Client: One glutamate in a loop of my target, an AsnC/Lrp ligand-binding domain protein from Thermofilaceae, is ringed by side chains from my nanobody.

The target sequence is MSEKITVYILVNTQVGKEDEVLKAIRSMEFVEEAYVVYGEFDIIAKLKLPALELLEQAVSNIRKMGGVTKTSTLITSSR

The starting nanobody is EVQLVESGGGVVQPGGSLRLSCVASRITVSTNQMAWYRQTPGNQRDWLATISSDGKIAYADSVKGRFTVSRDNAKNTVYLQMNSLRPEDTALYYCRDSTNNYWGQGTLVTVSS

Predicted complex (target, then binder):
């Protein structure tokens, strides 16, 4: 039985693109939840990946979205 | 409209092999993330394998070494070669365009003596 890997991706967007990007992120494979947030980043997305190899694909797909200016990836520790 | 049509399912003995096909229309498999899933009654669909637009491939641990995903861009088709089949591989197998969130209708694989 495989465990899923929890990853958080923090996303910055162009001004006024937050809702469009949020909707696109929420429709992605393996995205469990996503929110517009206050702070250094505009969006946080929680992903549950069945394999770590899928992370690069997910990050690339987000970076290709119109209005995305920056991403930062946090892979959760087993602790 | 987009259609994904799976085929190649059937009944096979344990240890046997099958090749599933997923023919796509109105999307291009080479530019999309394509995936295979399977589902048994009463359960959620389980991810099996993904082939990304750049050709990178990932497999679920349960099928690694036994299943191989590939694609033929000229035929706009994704394949799942299934070897060393076991009774627990019995399921309805789905092709998915993960980029645009489209699903096929599934093809049934039964592994039974």
């Amino acid at each position: 039985m495989s465990e899923k890997i929890t990853v958080y991706i923090l996303v910055n967007t162009q001004v006024g693109k937050e809702d469009e990007v949020l909707k696109a992120i929420r429709s992605m494979e393996f995205v469990e939840e996503a929110y517009v947030v206050y702070g250094e980043f505009d969006i946080i997305a929680k992903l549950k990946l069945p394999a770590l190899e899928l992370l690069e694909q997910a990050v690339s797909n987000i970076r290709k979205m119109g209005g995305v200016t920056k991403t930062s990836t946090l892979i959760t520790s087993s602790r | 409209e987009v259609q994904l049509v799976e085929s190649g399912g059937g009944v096979v003995q344990p240890g046997g092999s099958l090749r599933l096909s997923c023919v796509a229309s109105r999307i291009t498999v080479s530019t999309n993330q394509m995936a295979w899933y399977r589902q048994t009654p009463g359960n959620q669909r389980d991810w099996l394998a993904t082939i990304s637009s750049d050709g990178k491939i990932a497999y679920a641990d349960s099928v690694k070494g036994r299943f191989t995903v590939s694609r033929d861009n000229a035929k706009n088709t994704v394949y799942l070669q299934m070897n060393s089949l076991r009774p627990e591989d019995t399921a309805l197998y789905y092709c998915r365009d993960s980029t645009n969130n489209y699903w096929g209708q599934g093809t049934l694989v039964t592994v039974s003596s």

Consultant: That is the target's Glu29, met by the binder's Gln33, Tyr37, Arg96 and Ser98, numbering sequentially rather than by an antibody scheme. The binder's CDR2 lies against a target helix carrying Leu54 and Gln57. All structures and outcomes here come from a prediction model, and real binding may differ.

Client: Binder Arg96, in CDR3, forms a salt bridge with Glu29. Is Arg96His worth synthesizing for tighter binding?

Consultant: No, it is predicted to bind far worse, and no reliable pose emerges. Histidine is shorter and mostly neutral, so it probably cannot replace that charge pairing.

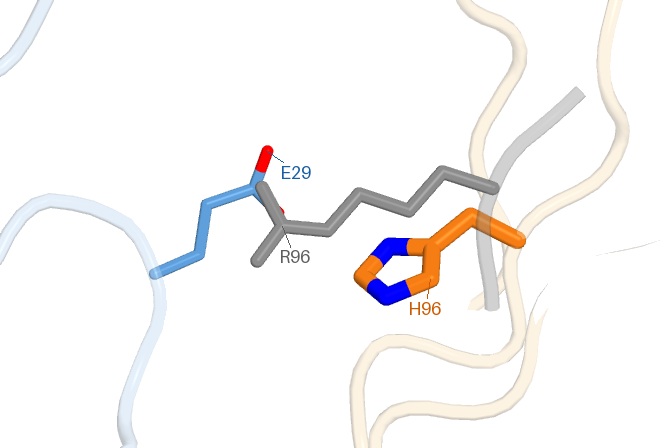
Arg96His beside target Glu29, with the old side chain gray, the new one orange and target residues blue. Here and below, any dashes link polar atoms that lie close in one sampled model; the text counts only contacts that most of the models share.

Client: Binder Lys56, in CDR2, pairs with the target's Glu56. Should Lys56His count as a gain of binding?

Consultant: No, it loses predicted binding, and the docking becomes uncertain. Histidine likely gives up the salt bridge without offering enough in return.

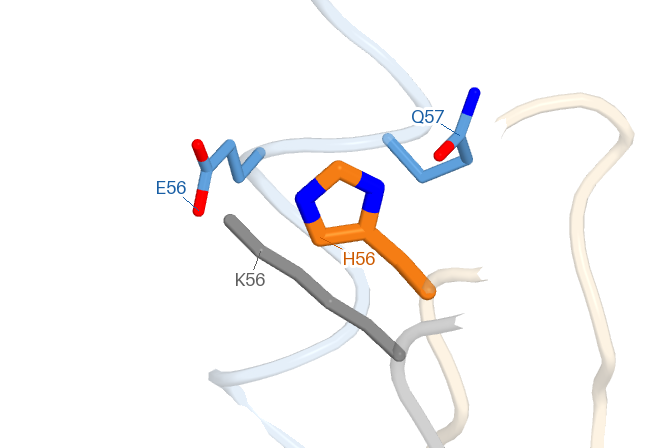
Lys56His with target Glu56 and Gln57.

Client: Binder Ser53, also in CDR2, has no steady contact. I claim Ser53Ala binds better. Agree?

Consultant: I disagree; the prediction is about equal. Alanine makes no lasting contact either, so the hydroxyl seems dispensable in this pose. The starting design remains the parent.

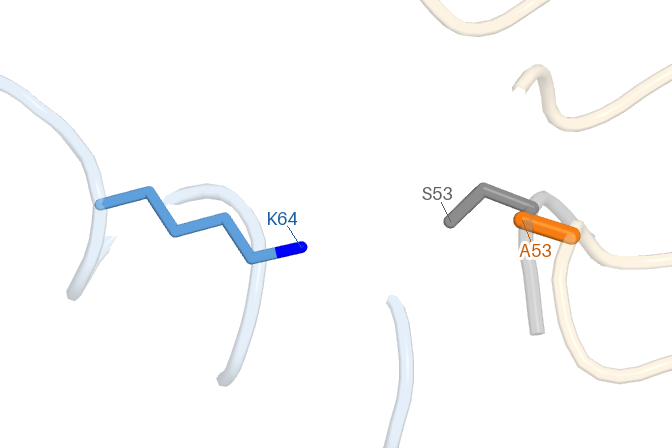
Ser53Ala with target Lys64.

Client: Binder Ala35, in CDR1, just grazes Glu29. Is Ala35Met worth making?

Consultant: No, expect far weaker binding. The model cannot place this candidate confidently, perhaps because methionine crowds the space Glu29 occupies.

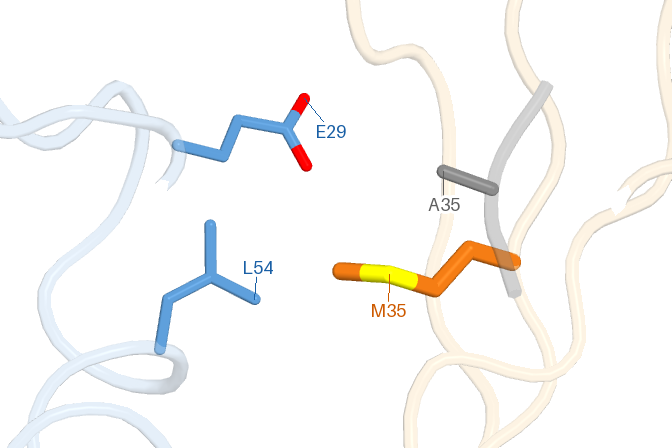
Ala35Met with target Glu29 and Leu54.

Client: Back to binder Lys56 and its salt bridge to target Glu56. Is Lys56Phe a gain?

Consultant: Yes, a large predicted gain, and it becomes the parent. The ring rests against the target's Glu53, Leu54 and Gln57, while binder Ala58 loses Leu54. Covering the leucine and its neighbors' carbon stems apparently outweighs a salt bridge, which often contributes little when exposed to water.

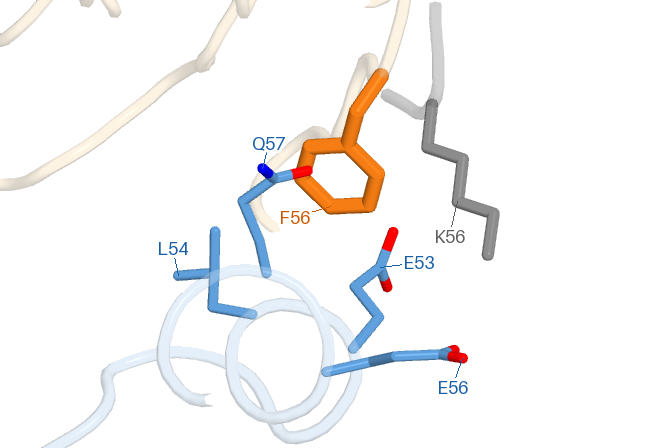
Lys56Phe with target Glu53, Leu54, Glu56 and Gln57.

Client: With binder Phe56 lying on those three residues, I claim Phe56Tyr beats the parent.

Consultant: I disagree; modelled binding is far worse. Tyrosine touches the target's Ala51, Glu53 and Leu54 and hydrogen-bonds to Glu53. The pose shifts, with binder Trp47 leaving Ala51 and Leu54, and binder Gln33 and Ser53 engaging Gln57. The hydroxyl may be costly to bury, but the contacts alone don't explain the drop.

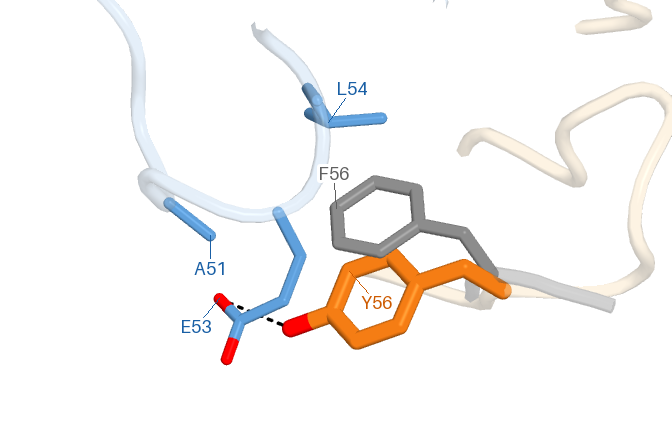
Phe56Tyr with target Ala51, Glu53 and Leu54, the old binder laid onto the new pose.

Client: Binder Ser52, in CDR2, only brushes Gln57 in the parent. Is Ser52Ile worth synthesizing?

Consultant: Likely yes. Predicted binding improves, and this swap joins Phe56 in the new parent. Isoleucine nestles against the target's Leu54 and Gln57, plausibly extending the nonpolar cover. As the pose shifts, binder Thr50 gains a hydrogen bond to Glu29, Tyr37 presses against Glu29, and Gln33 meets Gln57. Binder Trp47 lets go of Ala51 and Leu54, and Phe56 of Gln57.

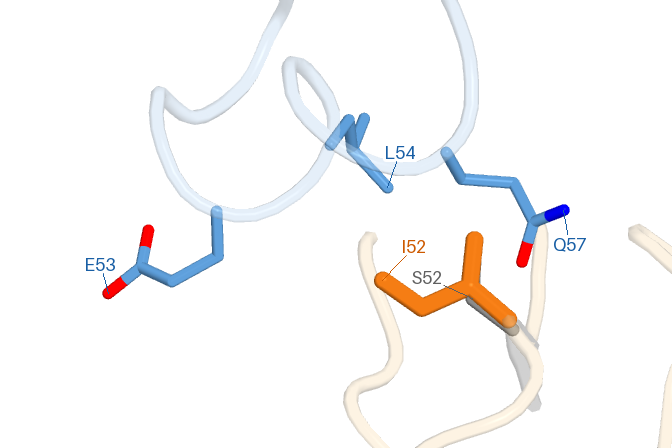
Ser52Ile with target Glu53, Leu54 and Gln57, the old binder laid onto the new pose.

Client: Binder Phe56 now covers the target's Ala51, Glu53 and Leu54. Does Phe56Arg gain binding?

Consultant: No, the predicted loss is large. Arginine restores the salt bridge to target Glu56 but abandons the ring's patch. Binder Ile52 loses Leu54, and Thr50 trades its Glu29 bond for contact with Leu54. Charge again seems a poor substitute for packing.

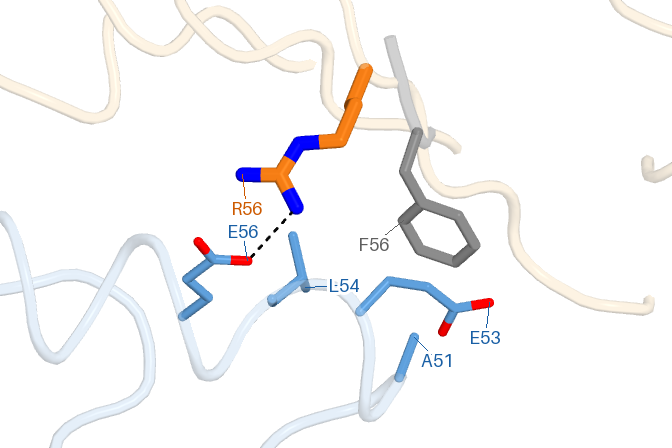
Phe56Arg with target Ala51, Glu53, Leu54 and Glu56.

Client: Binder Ser98, in CDR3, touches Glu29 and hydrogen-bonds to it. My claim is that Ser98Asn binds better.

Consultant: I disagree; it is computed to be far worse, with no trustworthy pose. Asparagine can donate hydrogen bonds too, but it probably doesn't fit where the small serine does.

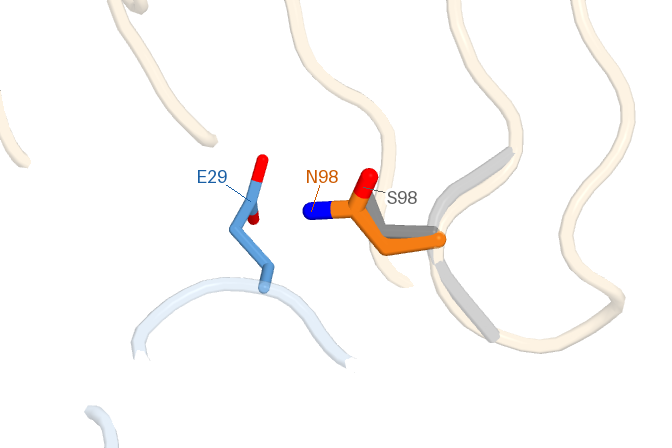
Ser98Asn with target Glu29, the variant laid onto the earlier design's pose.

Client: Is Phe56Leu worth making, given the binder ring's contacts with Ala51, Glu53 and Leu54?

Consultant: No, it is expected to bind far worse. Leucine only skims target Glu53. Binder Trp47 and Thr50 pick up Leu54, but Ile52 loses it, and Thr50's bond to Glu29 goes. Being hydrophobic appears insufficient without the ring's broad, flat face.

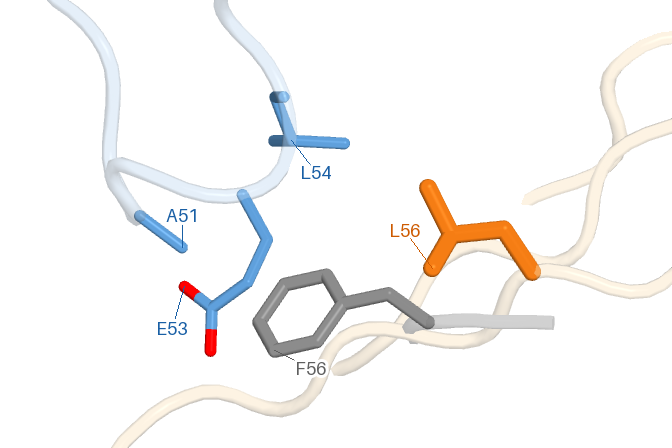
Phe56Leu with target Ala51, Glu53 and Leu54.

Client: Binder Ile52 sits against Leu54 and Gln57. Would you call Ile52Tyr a gain?

Consultant: No, predicted binding falls sharply, and the model finds no convincing arrangement. A space that suits isoleucine may be too tight for a long, rigid tyrosine.

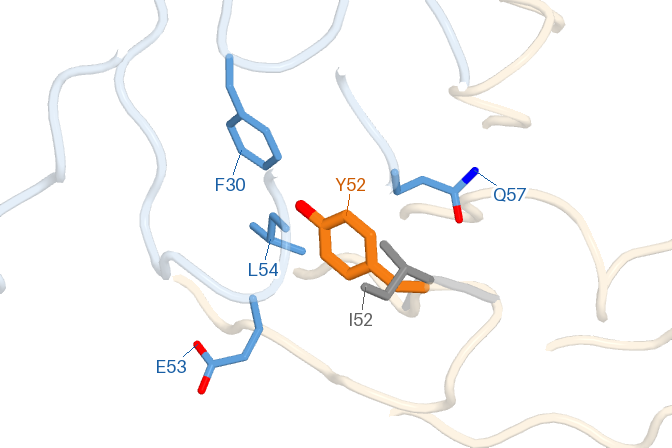
Ile52Tyr with target Phe30, Glu53, Leu54 and Gln57, the variant laid onto the earlier design's pose.

Client: Binder Thr99, in CDR3, leans on target Asn61 and hydrogen-bonds to it. I say Thr99Ser improves on the parent.

Consultant: I disagree; they are predicted to be about equal, so threonine stays. Serine keeps the hydrogen bond without the packing, suggesting that the methyl group adds little.

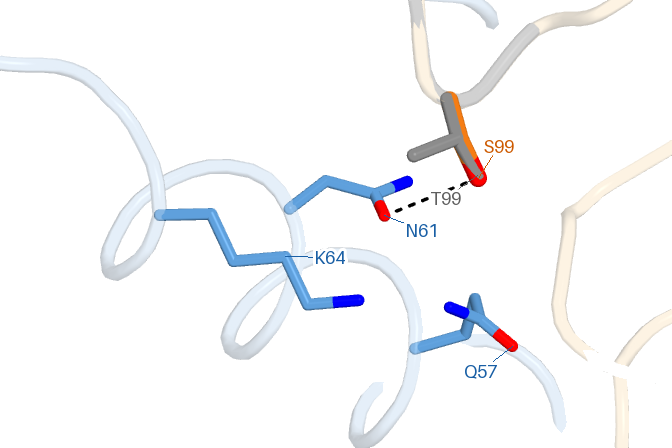
Thr99Ser with target Gln57, Asn61 and Lys64.

Client: Phe56Gly removes the binder side chain covering Ala51, Glu53 and Leu54. Is it worth synthesizing?

Consultant: No, modelled binding is far weaker. Glycine makes no stable contact, and the pose moves. Binder Trp47 and Thr50 reach Leu54, but Thr50 loses its bond to Glu29 and Tyr37 its snug fit there. The ring may help hold the wider interface in register.

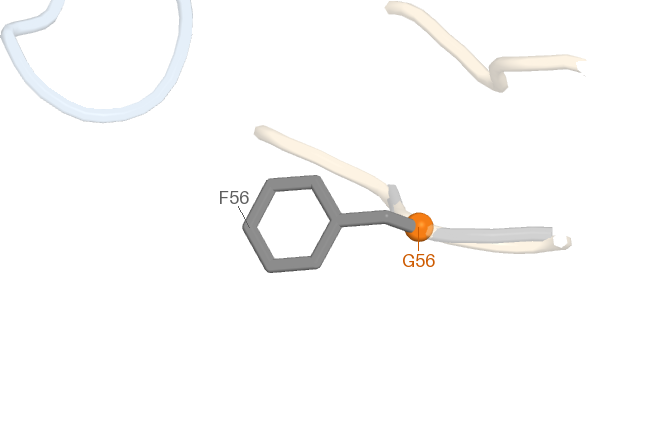
Phe56Gly, the old binder laid onto the new pose, with no target residue near enough to draw.

Client: Binder Ala35 still lightly touches Glu29. Does Ala35His gain binding?

Consultant: No, it brings a large predicted loss and no dependable pose. As with methionine, the likely trouble is bulk beside Glu29, even though histidine could hydrogen-bond to a carboxylate.

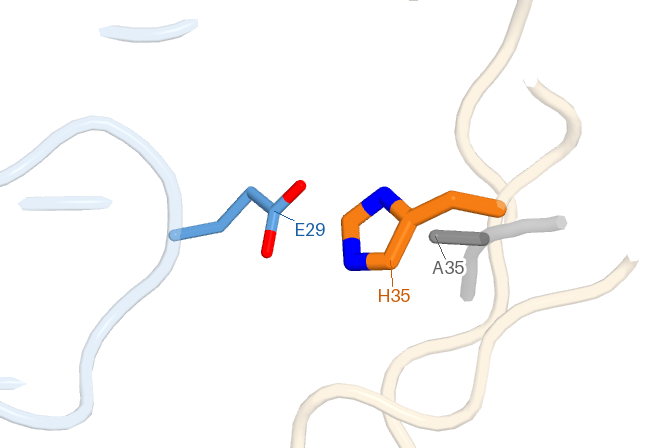
Ala35His with target Glu29.

Client: Binder Gln33, in CDR1, hydrogen-bonds to the target's Glu29 and Asn61 and rests on Gln57. I claim Gln33Asn is better.

Consultant: I disagree; the prediction is far worse. Asparagine keeps the Gln57 contact but neither hydrogen bond. Binder Thr99 also loses Asn61, and Ser53 its backbone bond to Gln57. One carbon shorter, the amide presumably cannot bridge the target's loop and helix.

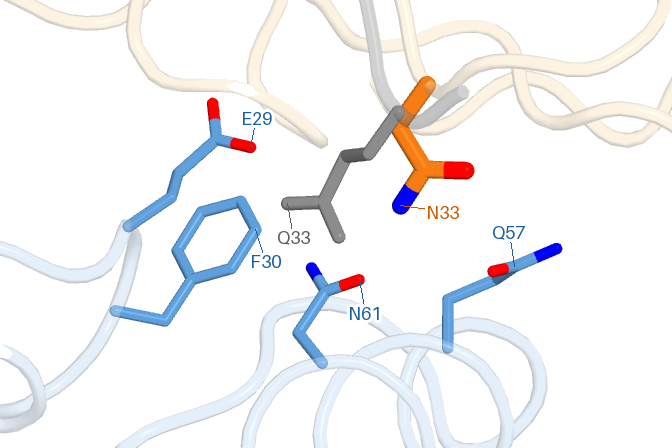
Gln33Asn with target Glu29, Phe30, Gln57 and Asn61.

Client: Binder Ser98 sits against Glu29, hydrogen-bonded to it. Is Ser98Thr worth making?

Consultant: No, expect much weaker binding. Threonine holds no steady contact, binder Gln33 and Thr99 lose their bonds to target Asn61, and binder Asp61 leaves target Met1. The added methyl probably keeps the hydroxyl from settling beside Glu29, another sign of tight space.

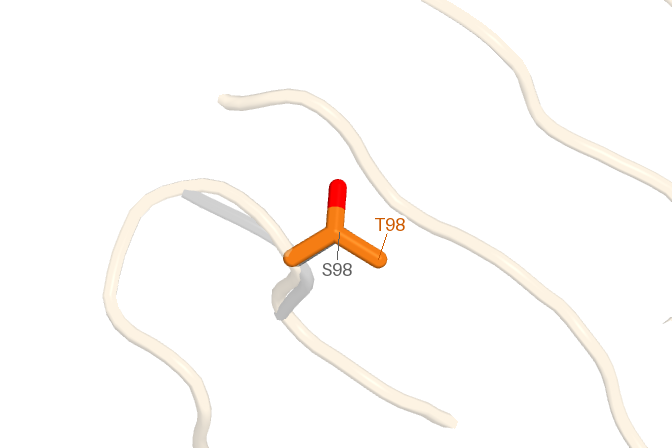
Ser98Thr, the old binder laid onto the new pose, with no target residue near enough to draw.

Client: Which design comes out best overall?

Consultant: The one carrying Lys56Phe and Ser52Ile. It has a confidently modelled interface and is predicted to bind far better than the start.

Its sequence is EVQLVESGGGVVQPGGSLRLSCVASRITVSTNQMAWYRQTPGNQRDWLATIISDGFIAYADSVKGRFTVSRDNAKNTVYLQMNSLRPEDTALYYCRDSTNNYWGQGTLVTVSS

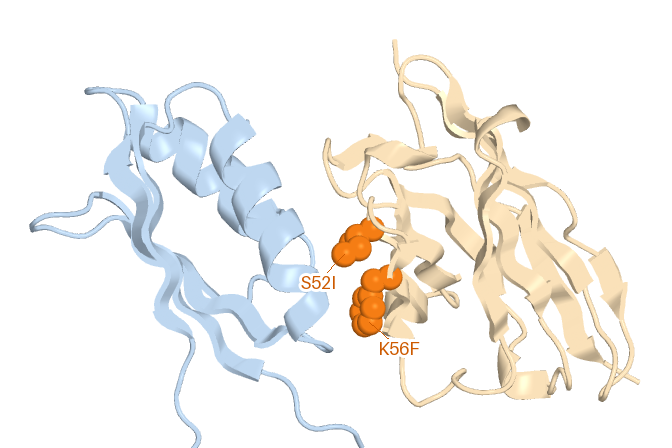
The final complex, with the target pale blue, the binder pale orange and the side chains that differ from the start as orange spheres.

Client: So what does this target want from a binder?

Consultant: Around target Glu29, the predictions favor closely fitted hydrogen-bond donors: the binder's Gln33, Tyr37, Thr50 and Ser98. Keep glutamine's reach at 33, serine at 98 and a small alanine at 35. Keep Arg96 too, which ends up bonding to the backbone of target Ser27, though its only swap came before that arrangement.

On the target's Ala51, Glu53, Leu54 and Gln57, they favor nonpolar cover, with phenylalanine at binder position 56 and isoleucine at 52. Either threonine or serine serves at 99, facing target Asn61.

Binder Trp47 on target Phe30 and Pro50, and binder Asp61 on target Met1 and Ser2, complete the interface but, like Tyr37 and Thr50, are untested by swaps. So is Ser53 in its final role of bonding to Gln57.

The predictions argue against added bulk near Glu29, tyrosine at 52, and trading Phe56 for a charged, smaller or hydroxyl-bearing side chain.